The target is a leucine-rich repeat domain-containing protein from Microcoleaceae.

Target sequence: MSSLEPEITKTFTCFADWCLHKDSLSKEAKHTIDLLLEIAGTSDCEEADRILSNRTELDLSSNQITDISGLSPLANLTYLYLEDNQITDISGLSTLTNLTYFNLRYNQITDISGLSPFTNLTYLNLNYNQITDISGLSTLTNLTYLNLRDNQITDIGGLSTLTNLIKLILGNR

Starting binder: EVIRSTTILKDLDLEHIIDEDGRTEVEVPPLGAVAATLTVTETVVEDDDGEPAIEITYNYIDLDGNAQTLTIEVN

Predicted starting complex, target first:
């Protein structure tokens, strides 16, 4: 059997898997797992998994996070705050389709095509990122609040499908 | 009321929000054409960073005949 890749790193399916193998992760991924353990209030991976998997809200704002892949098993989340971090890639969150409230303010995101599956969102904050193309937002037809201020957007035609919008925040300072 | 094009809105390349030609159709950016605009108001507000912004509130009748409200904050 080839040993070119560790088998464990390919098939994490629950938070306990991430927790049990956290010392084999990159320092960026481990940082996020350690923050999650702090929130759970336990170092026991199975107990942390139970606590975190039952949460519907999670606030990880202002924690110098770059790697959010460890959040992928937390599929019951409906509110997620990731404001004021250093996130560039949100593709790892595609499993969190129950989100209704998502705050990504003050990050370094450029590509938001990965947001298209989040059709339950009613609130989305993308203020202070580096976004130019917002065509990925056209599926988010339940949005009532959208903040796109301080990005590099020049064409808002993709927002015409968002007929439930009540508040839209734009502008590039 | 008629939406006025202002220099503040030019930075966003918003669609026309002024009915300059007496057209019977009006537009609510970004949604485009609507059946009627009931009121459009502008106020100066403070954004999340404490800086001045313009808040534009559209009360309108959509193409299905329903009353709707959209507020756009621009700075």
């Amino acid at each position: 059997m080839s040993s070119l890749e560790p088998e464990i790193t390919k098939t994490f399916t629950c938070f306990a898997d991430w927790c049990l193998h956290k010392d084999s992760l990159s320092k960026e991924a481990k940082h996020t797992i350690d923050l999650l353990l702090e929130i759970a209030g336990t170092s026991d991976c199975e107990e942390a998994d139970r606590i975190l998997s039952n949460r519907t809200e999670l606030d990880l704002s202002s924690n110098q996070i770059t790697d959010i892949s460890g959040l992928s098993p937390l599929a019951n989340l409906t509110y997620l705050y990731l404001e004021d971090n250093q996130i560039t890639d949100i593709s790892g969150l595609s499993t969190l389709t129950n989100l209704t409230y998502f705050n990504l303010r003050y990050n370094q995101i450029t590509d938001i095509s990965g947001l298209s599956p989040f059709t339950n969102l009613t609130y989305l904050n993308l203020n202070y990122n580096q976004i130019t193309d917002i065509s990925g937002l056209s599926t988010l037809t339940n949005l009532t609040y959208l903040n796109l201020r301080d990005n590099q957007i020049t064409d808002i035609g993709g927002l015409s499908t968002l007929t439930n919008l009540i508040k839209l925040i734009l502008g590039n300072r | 009321e008629v939406i006025r094009s202002t220099t503040i809105l030019k930075d966003l390349d918003l669609e026309h929000i002024i009915d300059e030609d007496g057209r019977t159709e009006v537009e609510v950016p970004p949604l485009g054409a609507v059946a009627a605009t009931l009121t459009v108001t502008e106020t100066v507000v403070e954004d999340d960073d404490g800086e001045p912004a313009i808040e534009i509130t559209y009360n309108y009748i959509d193409l299905d005949g329903n009353a709707q409200t959209l507020t756009i904050e621009v700075n």

All structures here were generated by a model, and the effects on binding were predicted from them, not measured.

The first trial made T71V and E73M in the starting binder, the initial baseline, and was strongly disfavored by the calculation. Binder Thr71 and Glu73 had formed backbone hydrogen bonds along the target's Ile166, Leu168 and Leu170, and Glu73 had made salt bridges to target Arg149 and Lys167. The variant could not be placed reliably. Methionine cannot form those bridges, a plausible cause, although valine may have contributed.

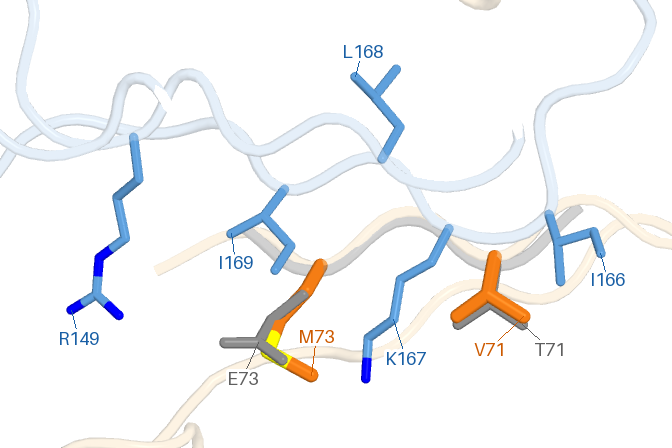
E73M and T71V near target Arg149, Lys167 and Ile169, with old side chains in gray, new ones in orange and target residues in blue. Dashes in these pictures mark polar contacts in a single prediction; the discussion ignores those that don't recur across predictions.

With L12I and I72K, the binder was predicted to bind much more weakly. Its Leu12 had rested against target Leu170 and Gly171, and its Ile72 against target Leu168. No dependable binding mode emerged. Putting a charge against a leucine was probably costly, but the two substitutions were not separated.

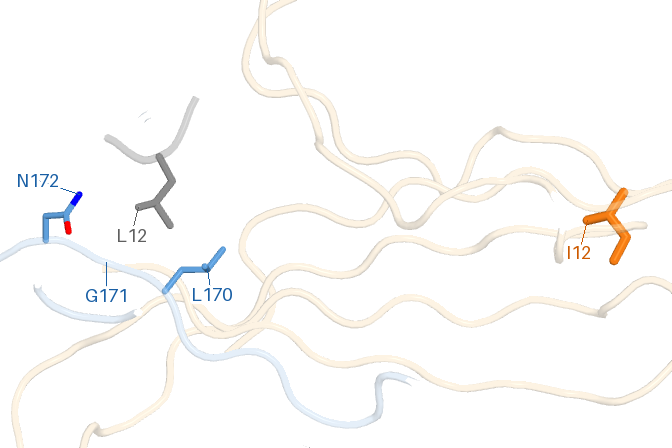
L12I, overlaid on the earlier pose, beside target Leu170, Gly171 and Asn172.

Next came L12M, D47E, V74I and N75S, which the calculation heavily disfavored. Besides changing binder Leu12, this set altered Asp47, which had touched target Arg149 and paired with Arg173. Binder Asn75 had also leaned on that Arg173, while Val74 only grazed target Leu170. With four changes and no trustworthy complex, the cause remained open.

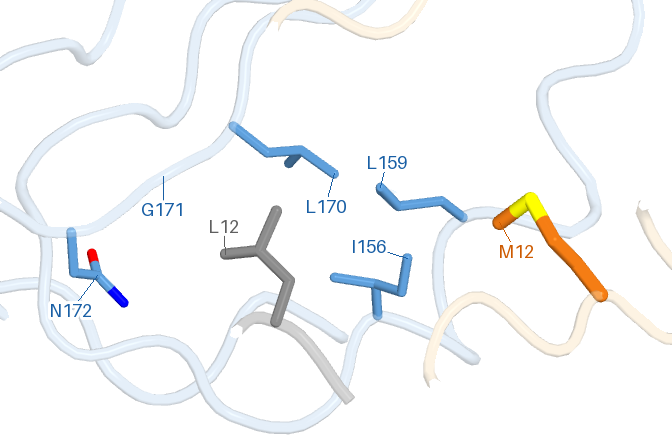
L12M, superimposed on the earlier pose, with target Ile156, Leu159 and Leu170.

L31N alone was predicted to weaken binding. Leu31, in a binder loop, had only brushed target Leu159, Ser160, Leu162 and Thr163, and the variant's placement was uncertain. A polar amide may suit that partly hydrophobic patch less well, though such light contacts explain little.

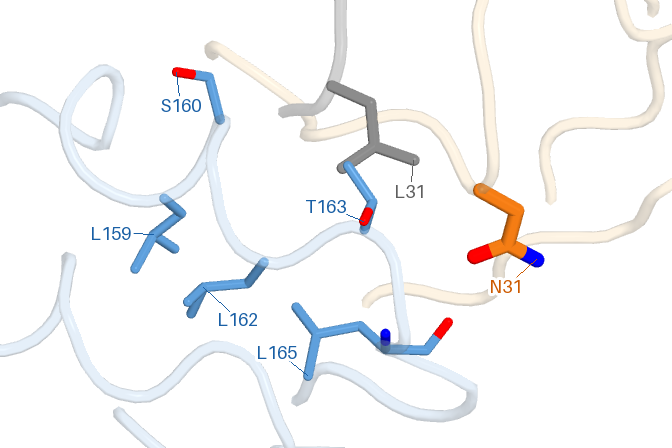
L31N, laid onto the earlier pose, near target Leu159, Ser160, Leu162 and Thr163.

The calculation also disfavored the single substitution L12A. Alanine lacks most of the side chain that had covered target Leu170 and Gly171, and the model found no convincing arrangement for the complex. This suggests that leucine's bulk was useful in this baseline.

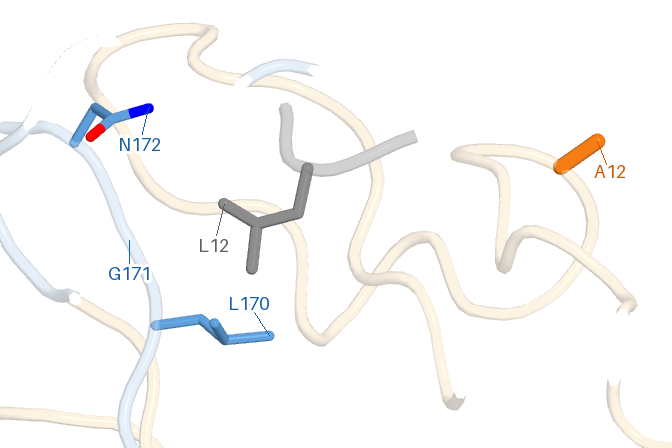
L12A, overlaid on the earlier pose, next to target Leu170, Gly171 and Asn172.

Pairing L31V with T39K gave a binder predicted to bind more weakly. Binder Thr39 had no lasting contact with the target, and the variant had no well-defined pose. Valine kept position 31 hydrophobic, so leucine's length or shape may have mattered, unless the new lysine was responsible.

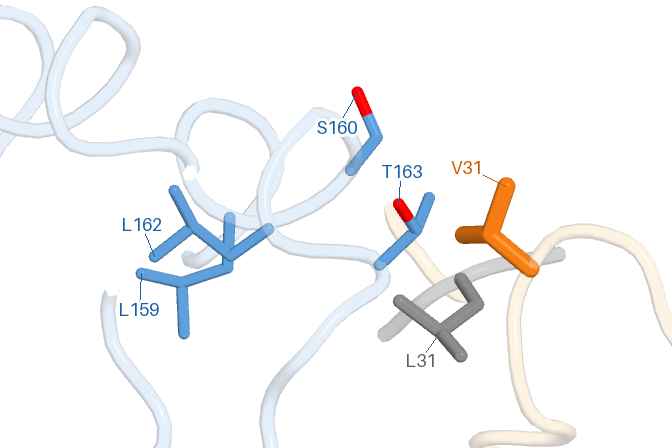
L31V alongside target Leu159, Ser160, Leu162 and Thr163.

The following trial combined I3P, T7V, T43R and T71I, and was favored by the calculation, making it the new baseline. Binder positions 3, 7 and 43 had no persistent target contact before or after. Ile71, like the threonine, hydrogen-bonded through its backbone to target Ile166 and Leu168 and lay against Lys167. Elsewhere, binder Leu9 replaced Leu12 on target Leu170. Isoleucine suits strands and may better match the hydrocarbon stem of a lysine, but no single substitution could be credited.

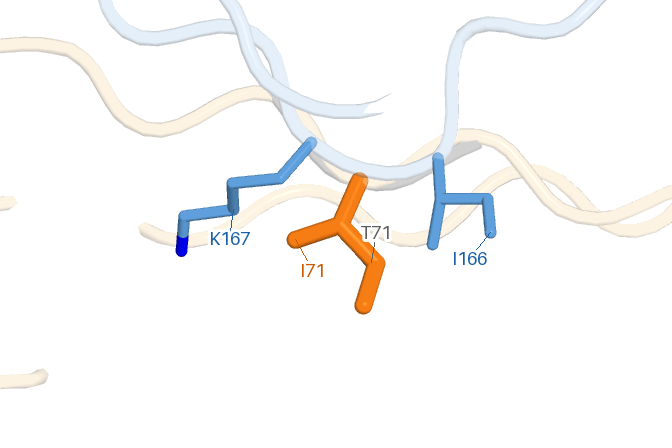
T71I with target Ile166 and Lys167.

On that baseline, P3V, I8D, L31I and T39V together were predicted to bind far more weakly. Of these binder positions, only 31 had touched the target, and then faintly. The variant could not be positioned with confidence, and the old contacts do not account for so large a drop.

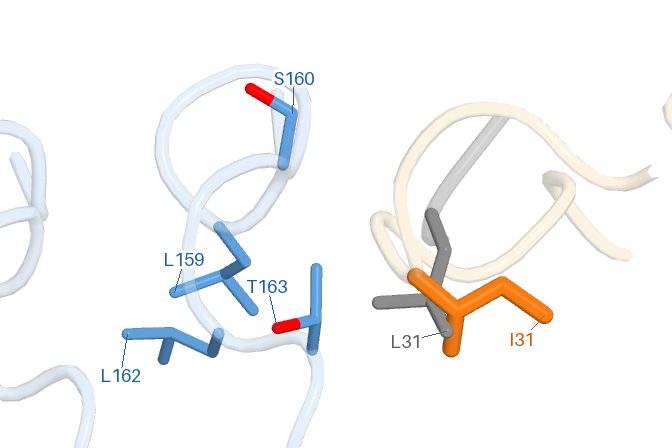
L31I near target Leu159, Ser160, Leu162 and Thr163.

L9E with D49E was disfavored. Binder Leu9 had packed against target Ile156 and Leu170, and glutamate kept neither contact. At binder position 49, the longer acid retained the salt bridge to target Arg105 and exchanged Arg149 for Arg173, while binder Asp48 and Asn75 picked up Arg149. Since the charge pairing was mostly rearranged, the lost hydrophobic packing seems the likelier cause.

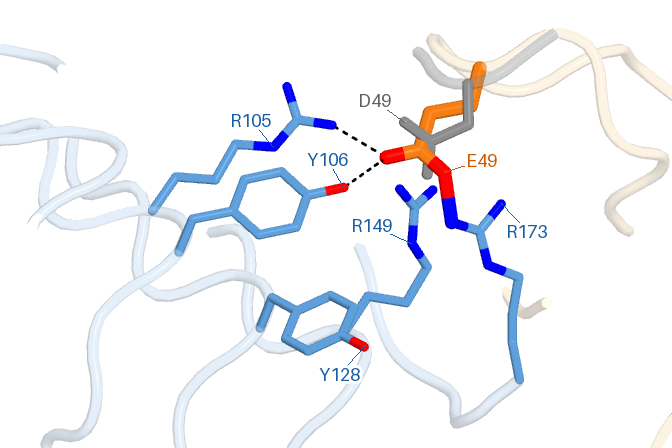
D49E among target Arg105, Tyr106, Tyr128, Arg149 and Arg173.

Predicted binding became much weaker with V2E and T24I. Neither binder Val2, in a loop, nor Thr24, on a strand, had been in steady contact with the target. No reliable complex was obtained, so the contacts offer no explanation.

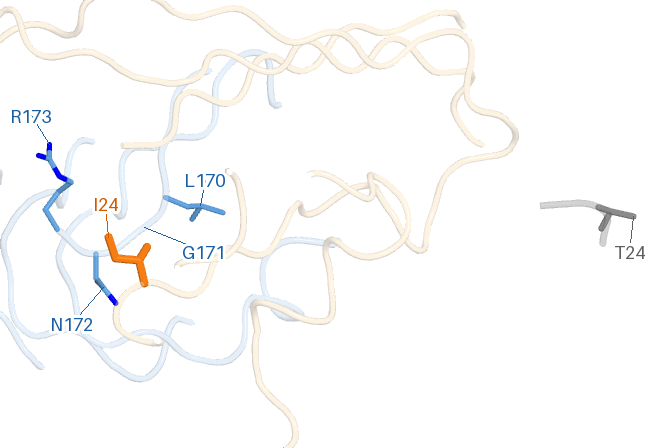
T24I, superimposed on the earlier pose, beside target Leu170, Gly171, Asn172 and Arg173.

I71Y, tried by itself, was disfavored by the calculation. Tyrosine preserved the backbone hydrogen bonds and the contact with target Lys167, and added packing against Ile166. However, the binder shifted: its Leu9 left target Leu170, and its Pro30 left target Ile156 and Leu168. Accommodating the large ring may have cost more than the local contact returned.

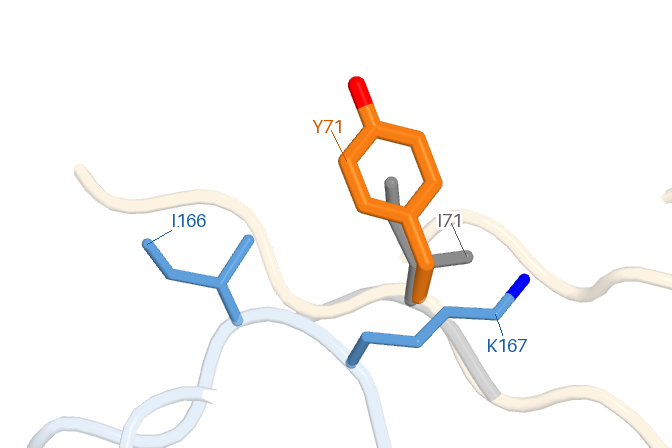
I71Y next to target Ile166 and Lys167.

H16L was predicted to bind much more tightly and became the baseline. His16, on a binder strand, had made no stable target contact, whereas leucine settled against target Thr154 and Ile156. The binder moved, and its Ser5 now hydrogen-bonded to target Asp155 and the backbone of Ile156. The same Leu9 and Pro30 contacts were lost as with I71Y, so those losses need not be harmful overall. Here, a nonpolar side chain gripping the target loop, together with the new hydrogen bonds, apparently more than compensated.

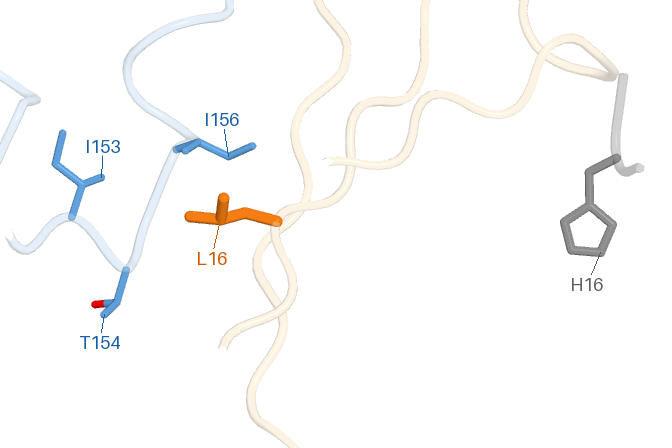
H16L, with the old binder laid onto the new pose, near target Ile153, Thr154 and Ile156.

The calculation strongly disfavored G22A with D48Q. Binder Asp48 had formed a salt bridge from its loop to target Arg105, and Gly22 had just reached target Asn172. The variant's binding mode was unresolved. Neutral glutamine gives up the charge pairing, while alanine adds bulk and restricts the backbone, so either could have been at fault.

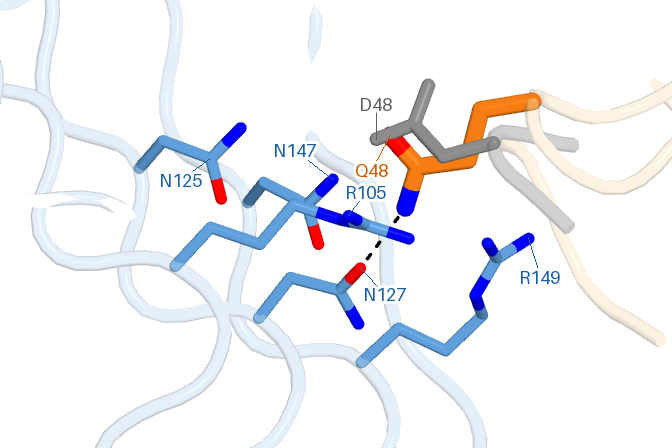
D48Q with target Arg105, Asn125, Asn127, Asn147 and Arg149.

D13R and P29S together were predicted to bind more tightly, and both were carried into the baseline. Neither of these binder strand positions contacted the target consistently, before or after. An indirect effect on the binder's fold is possible, but the contacts do not explain the gain.

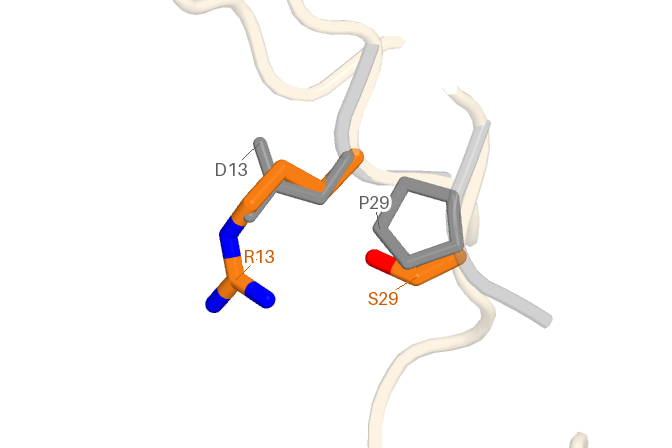
D13R and P29S, with no target residue close enough to be drawn.

A trial of V7A, L14D, I18K and L70K was strongly disfavored. In the baseline, binder Val7 lay against target Ile156, Gly157 and Ser160, binder Ile18 against Thr154, and binder Leu70 against Leu165, while Leu14 skimmed the target's Ile156 and Leu168. No credible pose emerged. Shrinking one hydrophobic side chain and charging three others probably undermined this packing, or the binder's own fold.

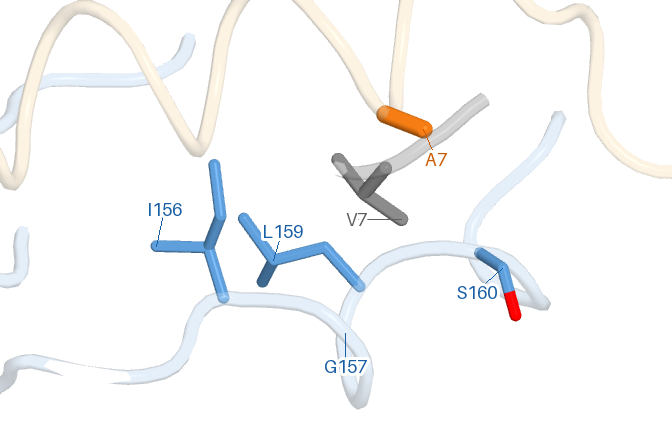
V7A, overlaid on the earlier pose, beside target Ile156, Gly157, Leu159 and Ser160.

The best design overall carried I3P, T7V, D13R, H16L, P29S, T43R and T71I. It was predicted to bind much more tightly than the starting binder, and its interface was modelled with confidence.

Final binder: EVPRSTVILKDLRLELIIDEDGRTEVEVSPLGAVAATLTVTERVVEDDDGEPAIEITYNYIDLDGNAQTLIIEVN

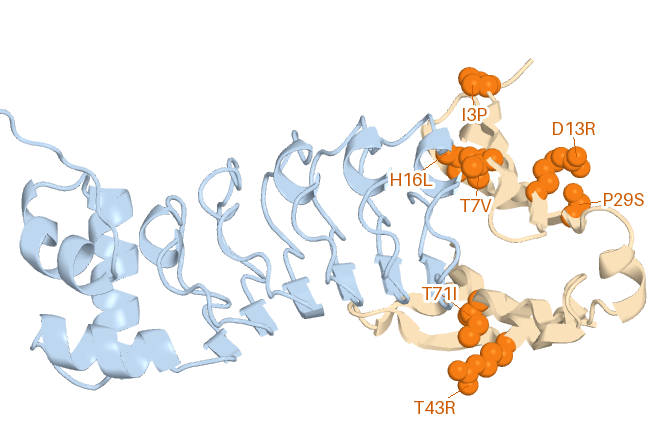
The whole final complex, with the target in pale blue, the binder in pale orange and side chains that differ from the start as orange spheres.

Against this target, the predictions favor a binder strand whose backbone, at positions 71 and 73, pairs with target Ile166, Leu168 and Leu170. Isoleucine was preferred to tyrosine at 71, with binder Leu70 next door covering target Leu165. They also favor acidic side chains facing the target's basic ones: in the final model, binder Glu73 paired with Arg149 and Lys167, Glu55 with Lys167, Asp47 with Arg149, and Asp48 and Asp49 with Arg105.

The clearest gain from a single substitution came from leucine at binder position 16, facing target Thr154 and Ile156. Binder Val7 and Ile18 added aliphatic packing along that stretch of the target, and the small, polar Ser5 supplied hydrogen bonds. Binder Leu9 and Val26 covered target Leu162 and Leu170, respectively.

The predictions argue against tyrosine at binder position 71 and, at least in the starting design, alanine at 12 or asparagine at 31. Less certainly, because those substitutions came in groups, they also disfavor neutralizing binder Asp48 or Glu73, or placing charges at its hydrophobic positions 9, 14, 18, 70 and 72.